# Reading mutations in a minibinder against ArfGAP1

The target was ADP-ribosylation factor GTPase-activating protein 1 (ArfGAP1), which stimulates GTP hydrolysis by Arf proteins.

Target sequence: MASPRTRRVLKEVRTQDENNICFECRAFNPQWVSVTYGIWICLECSGKHRGLGVHLSFVRSVTMDKWKDLELEKMKAGGNAKFRQFLESQDADPCWTLHEKYNSRAAALFRDQVCWP

Starting 77-residue minibinder: GSAALKELKRLFDLYKKHGKDIYKDMAYEFMFLNFPGLFEELVEEVAEDDDDDEYYSVSYYSDSAFEKFVEKVFAAA

Predicted structure:
């Protein structure tokens, strides 16, 4: 389970960067994340992200999983608004499938930014 | 009580029938909410086997681990 300290950090991060809505489908109050991009996603979308493979998206539950400090730093470095704005800046196709989006060069560049904050 | 175990069995059966990860995730969330002490004990048991600096999500655990979680919850009830 997430420690009291982890819960406090994630509660603060959730208030930022449009993280209070699912990155993929805009459902309210997502309880899952992809630490790879620092994005917040709902249960249904977290299942789709797991289908991508851990090399493209590494999913965690905000509450059920134990967290490492590095993963918390990735959540601070990324974010729903940051990734959305980055994709727009790279002229990402809004009609991409999930697989196309996360296999794109834009997604790869953003992963590198989150990895090296 | 017995309503919680009935719902867990329903979710488990759906996962076994369809193989979709959403049912496994729903079952994990259900066990977490209804049997939090036992859930934490089981997660710690799996986590103690390893390994490097990253923890996997419970959703990445093997089907055999998932079945063990469900089995332990039924046995404890």
């Amino acid at each position: 389970m997430a420690s009291p300290r982890t819960r406090r950090v994630l509660k603060e991060v959730r208030t930022q960067d449009e993280n209070n809505i699912c990155f993929e489908c805009r459902a309210f109050n997502p309880q899952w994340v992809s630490v790879t991009y620092g994005i917040w996603i709902c249960l249904e979308c977290s299942g789709k992200h797991r289908g991508l493979g851990v090399h493209l998206s590494f999913v965690r539950s905000v509450t059920m999983d134990k967290w490492k400090d590095l993963e918390l730093e990735k959540m601070k470095a990324g974010g729903n608004a940051k990734f959305r704005q980055f994709l727009e800046s790279q002229d990402a196709d809004p009609c991409w499938t999930l697989h196309e989006k996360y296999n794109s060069r834009a997604a790869a560049l953003f992963r590198d930014q989150v990895c090296w904050p | 009580g017995s309503a919680a175990l009935k719902e867990l069995k329903r979710l488990f059966d759906l996962y076994k029938k369809h193989g979709k990860d959403i049912y496994k995730d729903m079952a994990y969330e259900f066990m977490f909410l209804n049997f939090p002490g036992l859930f934490e004990e089981l997660v710690e048991e799996v986590a103690e086997d390893d390994d490097d600096d990253e923890y996997y999500s419970v959703s990445y655990y093997s089907d055999s681990a998932f079945e063990k979680f469900v089995e332990k919850v039924f046995a404890a009830a």

The target's site combined nonpolar side chains (W32, L43, M64), a helical stretch around R50, and the segment from V54 to K68. The binder met it mainly with its second helix and a long loop. All structures and changes in binding here were predicted, not measured.

Each variant was compared with the parent sequence, the best design up to that point. Mutations always refer to the binder.

## 1. I22V + D25L + V43A

I22 touched the target's E44, while D25 lay against its L43 and formed a salt bridge with its R50. V43 had no steady contact. The variant ranked far better and became the parent sequence.

L25 met the target's W32, L43, S46 and R50, V22 grazed its L43 and E44, and A43 stayed clear. Covering nonpolar surface may have outweighed the lost salt bridge, though no mutation was tested alone.

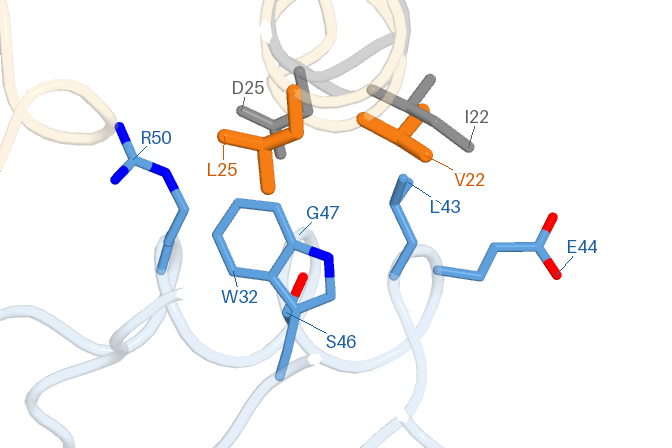
D25L and I22V near the target's W32, L43, E44 and R50, with old side chains gray, new ones orange and target residues blue. Only one of the repeated predictions is pictured each time, with dashes for its possible hydrogen bonds; the text counts only contacts that most of the models share.

## 2. D21T + S59A

D21 formed a salt bridge with the target's R50. Loop residue S59 touched the target's W32 and hydrogen-bonded to its D65 and, through the backbone, R50. This pair ranked better and was carried forward.

T21 rested against the target's G47 and R50. A59 kept the backbone bond and met the target's V59, while the binder's E29 and V58 gained contact with W32. Snug packing plausibly compensated for the lost polar contacts.

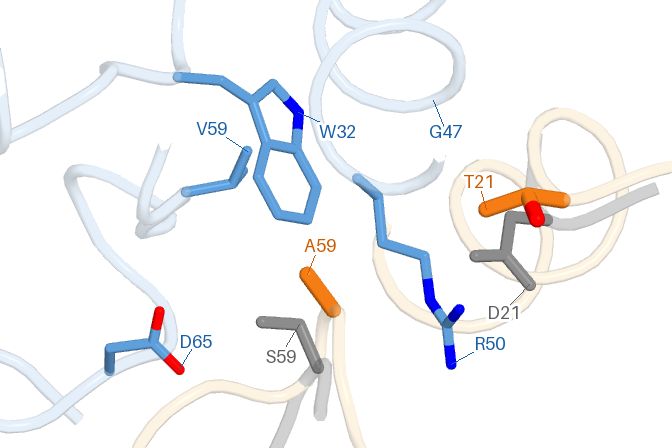
S59A and D21T with the target's W32, G47, R50, V59 and D65.

## 3. S57R + Y60M

In the loop, S57 hydrogen-bonded to the target's D65 and V59 backbone. Y60 lay among the target's R50, V54, F58 and V59 and bonded to its backbone. The result ranked far worse.

The binder shifted, and M60 only brushed the target's D65. R57 formed a salt bridge with the target's E71 but approached its positive R60 and K68. Repulsion, loss of the ring, or both could have been responsible.

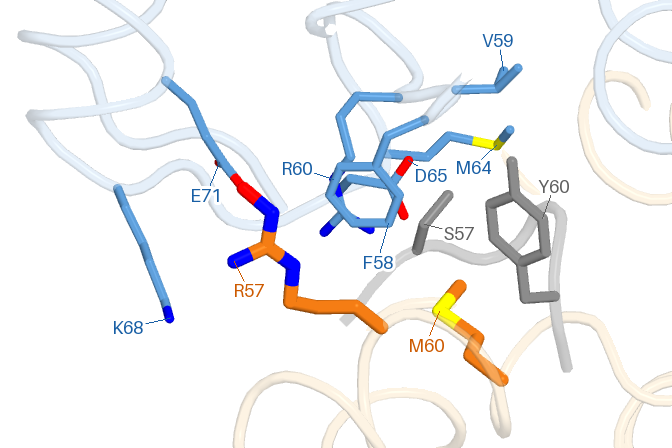
S57R and Y60M with the target's F58, R60, D65, K68 and E71.

## 4. E48K + E67K + F69M

These residues, in the third and fourth helices, had no steady target contact. The ranking stayed about the same, and the parent sequence was kept. The replacements also stayed off the interface, which probably explained why even two charge reversals mattered little.

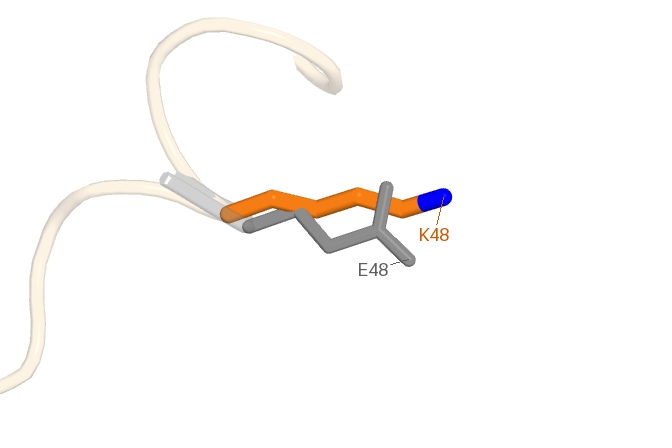
E48K, with no target residue close enough to draw.

## 5. F32W + E54V

F32, in the second helix, touched the target's M1, T63 and M64, whereas loop residue E54 had no steady partner. Together the mutations ranked far worse.

The new tryptophan lost the target's T63, and the valine only skimmed its F58. The larger ring may have fitted poorly, or the loop may have suffered from losing an acid.

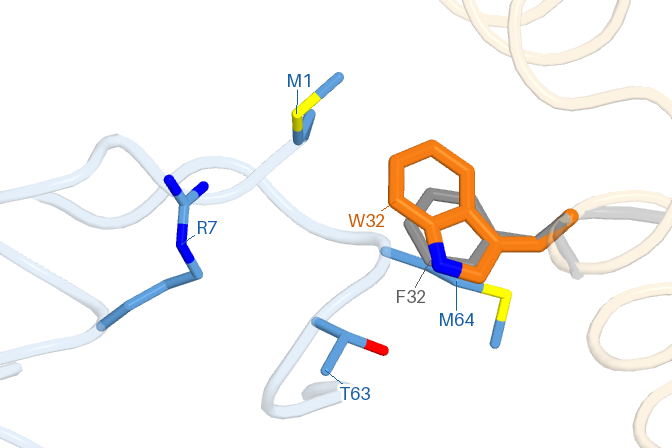
F32W beside the target's M1, T63 and M64.

## 6. E40V + A59Y

E40, in the third helix, touched the target's M1 and hydrogen-bonded to its backbone. A59 sat against the target's R50 and V59. This variant ranked far worse, and the binder could not be placed reliably.

Valine could not supply glutamate's side-chain hydrogen bond, and tyrosine may have crowded a space suited to alanine.

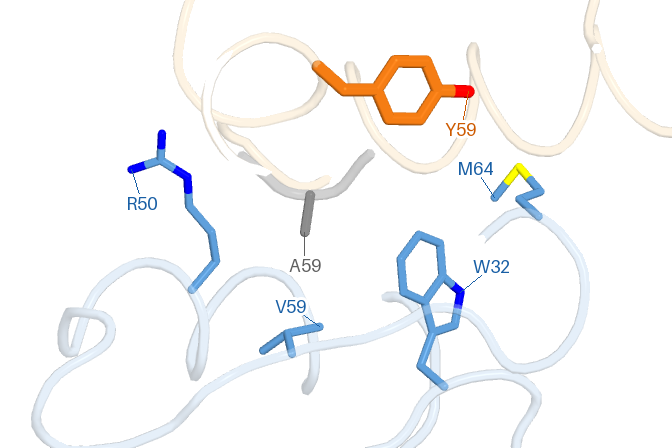
A59Y laid onto the parent's pose, with the target's W32, R50, V59 and M64.

## 7. T21Q + E54I

T21 contacted the target's G47 and R50, and E54 had no lasting contact. The pair ranked far worse.

Q21 retained only the R50 contact, while I54 brushed the target's F58. Such small changes did not readily explain the drop. Variant 5 had also put a branched, nonpolar residue at position 54, casting suspicion there without isolating it.

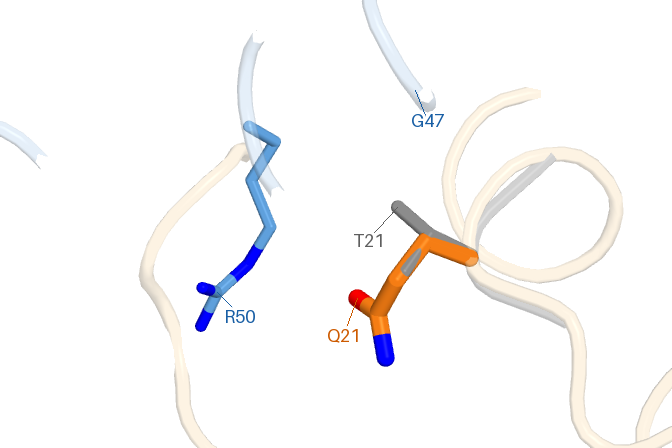
T21Q near the target's G47 and R50.

## 8. F39M + Y56L

F39, in the third helix, touched the target's M64, and Y56 made a backbone hydrogen bond with its R60. The ranking hardly moved, so the parent sequence remained.

M39 lost its contact and L56 made only glancing ones. However, the binder's Y55 took over the backbone bond and its E54 paired with the target's K66, perhaps offsetting the losses.

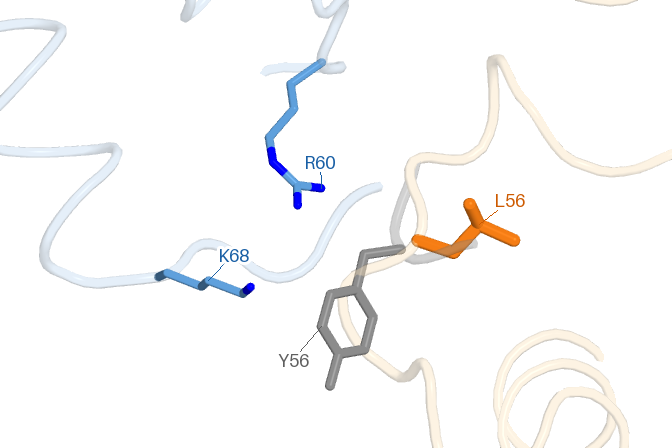
Y56L near the target's R60 and K68.

## 9. L25F + F32Y

L25 lay against the target's W32, L43 and S46, and F32 against its M1, T63 and M64. The variant ranked about level with the parent sequence and was not adopted.

F25 additionally reached the target's G47 and R50, and Y32 preserved phenylalanine's contacts. Both positions apparently accommodated a six-membered ring, but extra contact brought no evident gain.

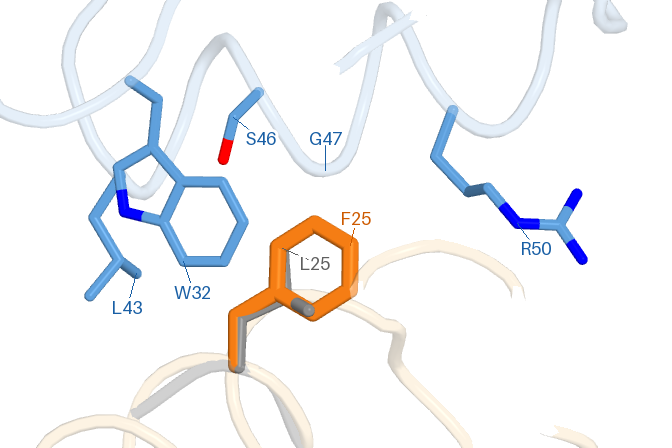
L25F with the target's W32, L43, S46, G47 and R50.

## 10. V22H + S57H + A59D

V22 touched the target's L43 and E44, S57 bonded to its V59 and D65, and A59 met its R50 and V59. The combination ranked far worse.

D59 gained a salt bridge with the target's R50, H57 bonded to its R60, and H22 kept only faint contacts. The binder shifted, and its V58 left the target's W32 and M64. The new polar pairs seemingly could not replace the loop's close fit.

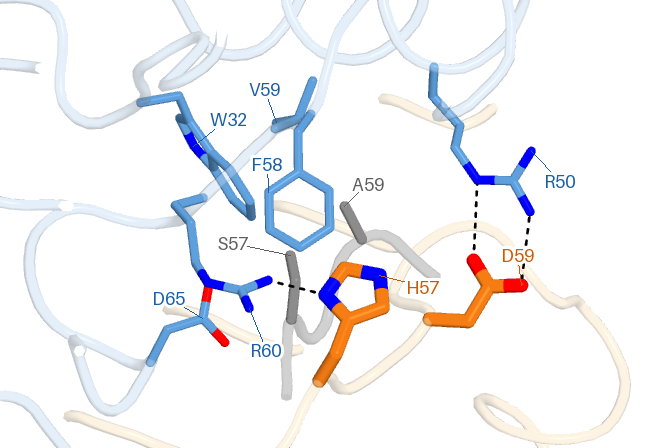
S57H and A59D with the target's R50, V59, R60 and D65.

## 11. E40M + Y60I

E40 hydrogen-bonded to the target's M1, while Y60 nestled between its R50 and F58. These mutations ranked far worse, leaving no dependable binding arrangement.

Both replacements removed side-chain hydrogen bonding, and isoleucine lacked tyrosine's broad ring. The result echoed variants 3 and 6 without separating the two positions.

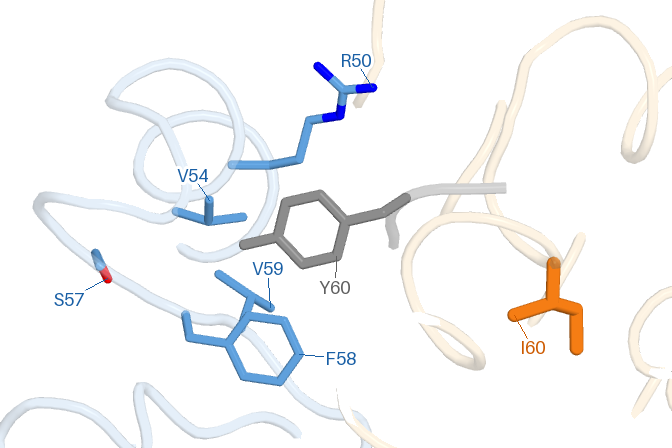
Y60I laid onto the parent's pose, with the target's R50, V54, S57, F58 and V59.

## 12. F30L + E48K

Neither F30, in the second helix, nor E48, in the third, steadily touched the target. The variant ranked better and became the parent sequence.

Both replacements remained outside the interface, although the binder's S57 gained contact with the target's F58. The contacts offered little explanation. E48K had appeared in the neutral variant 4, hinting at F30L without establishing it.

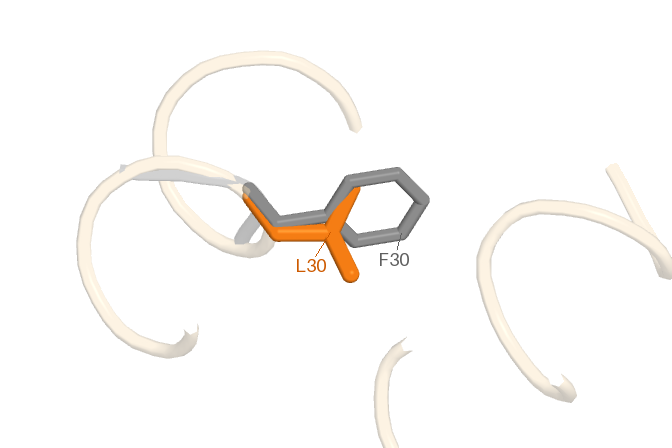
F30L, with no target residue close enough to draw.

## 13. L25Q + V58F

L25 covered the target's W32, L43 and S46. V58 touched its W32 and M64 and made a backbone bond with its D65. The pair ranked far worse, with no trustworthy placement.

Glutamine may have been too polar for this patch, or phenylalanine too bulky for the loop's seat.

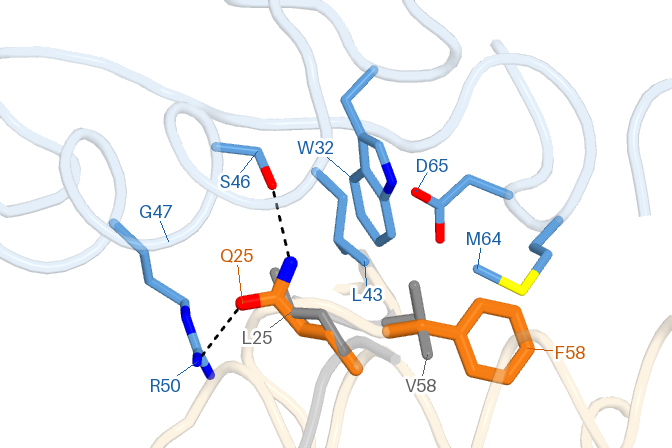
L25Q and V58F with the target's W32, L43, M64 and D65.

## 14. L25R + Y28H + F32L

Along the second helix, L25 met the target's W32 and L43, while Y28 and F32 both touched its M64. This set ranked far worse, and its position on the target was uncertain.

Arginine would have brought positive charge near the target's R50, and the other mutations probably reduced the cover over M64.

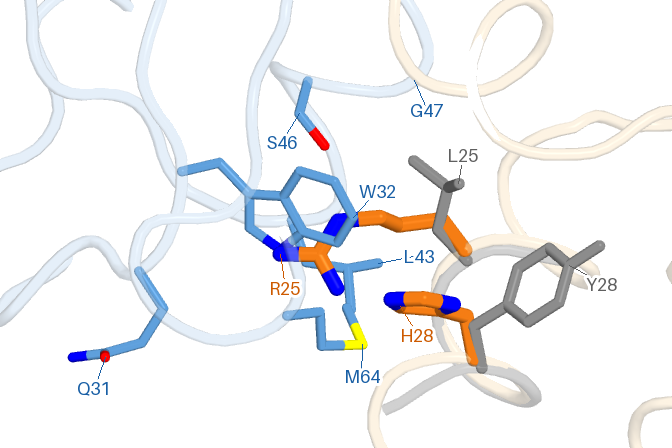
L25R and Y28H laid onto the parent's pose, with the target's W32, L43 and M64.

## 15. M26K + F39E

M26 touched the target's L43, and F39 its M64. The variant ranked far worse and yielded no reliable complex.

Both mutations put charge against nonpolar partners. Since F39M had been tolerated despite losing its contact, charge seemed a likelier problem than loss of the ring.

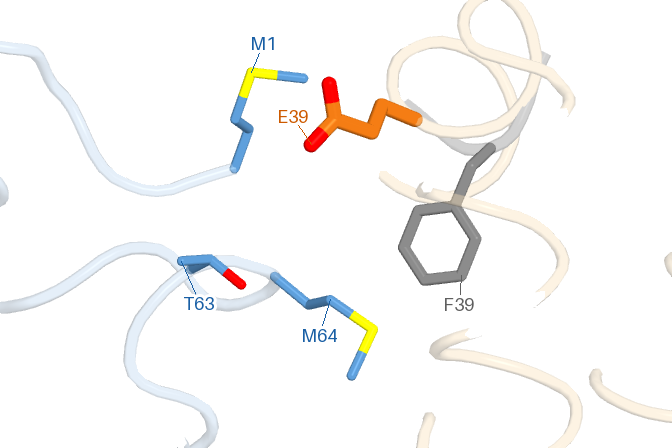
F39E laid onto the parent's pose, with the target's M1, T63 and M64.

## 16. L25F + Y56R

L25 contacted the target's W32, L43 and S46, and Y56 bonded through the backbone to its R60. The ranking was essentially unchanged, and the parent sequence stood.

F25 again reached the target's G47 and R50. R56 kept the backbone bond, suggesting that its side chain mattered little.

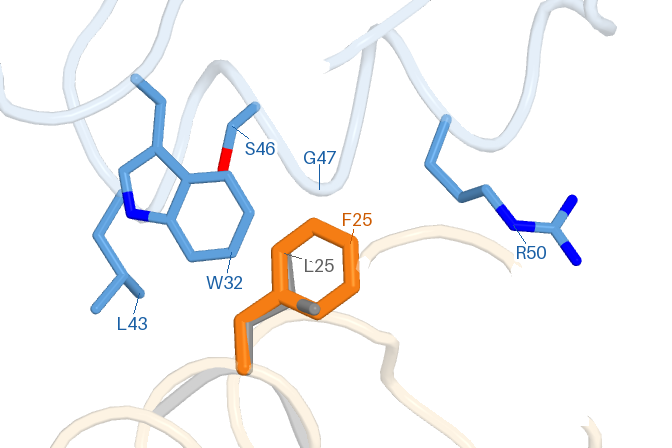
L25F beside the target's W32, L43, S46, G47 and R50.

## What the target wants from a binder

The best design was variant 12, carrying D21T + I22V + D25L + F30L + V43A + E48K + S59A. It ranked far better than the start, with a confidently predicted interface.

Final sequence: GSAALKELKRLFDLYKKHGKTVYKLMAYELMFLNFPGLFEELAEEVAKDDDDDEYYSVAYYSDSAFEKFVEKVFAAA

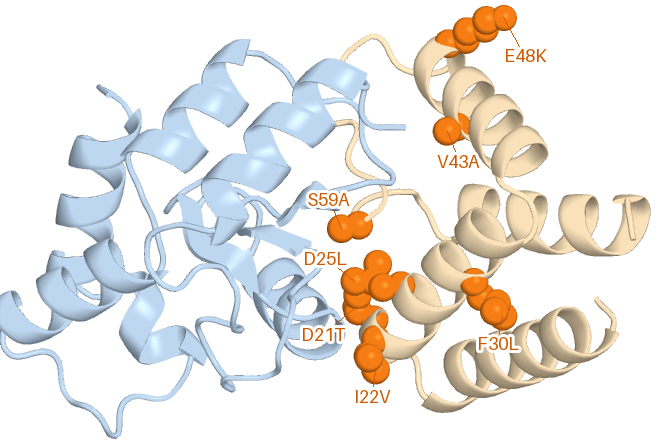
The final complex, with the target pale blue, the binder pale orange and side chains that differ from the start as orange spheres.

The predictions favored a largely nonpolar helical face. Binder position 25 suited leucine or phenylalanine over the target's W32 and L43, supported by compact T21 and V22 and by M26. Around the target's M64, the favored binder residues were Y28, phenylalanine or tyrosine at 32, and a nonpolar residue at 39. The binder's E29 and E40 supplied hydrogen bonds to the target's W32 and M1.

In the binder's loop, the predictions favored small S57, V58 and A59 for close fit and hydrogen bonding, followed by aromatic Y60. Position 56 was permissive.

They disfavored variants that enlarged binder positions 57 to 59, removed E40 or Y60, made position 54 nonpolar, or put polar groups against the nonpolar patch. New salt bridges did not rescue a shifted binder. Because mutations always came in groups, each single-position preference remained an inference.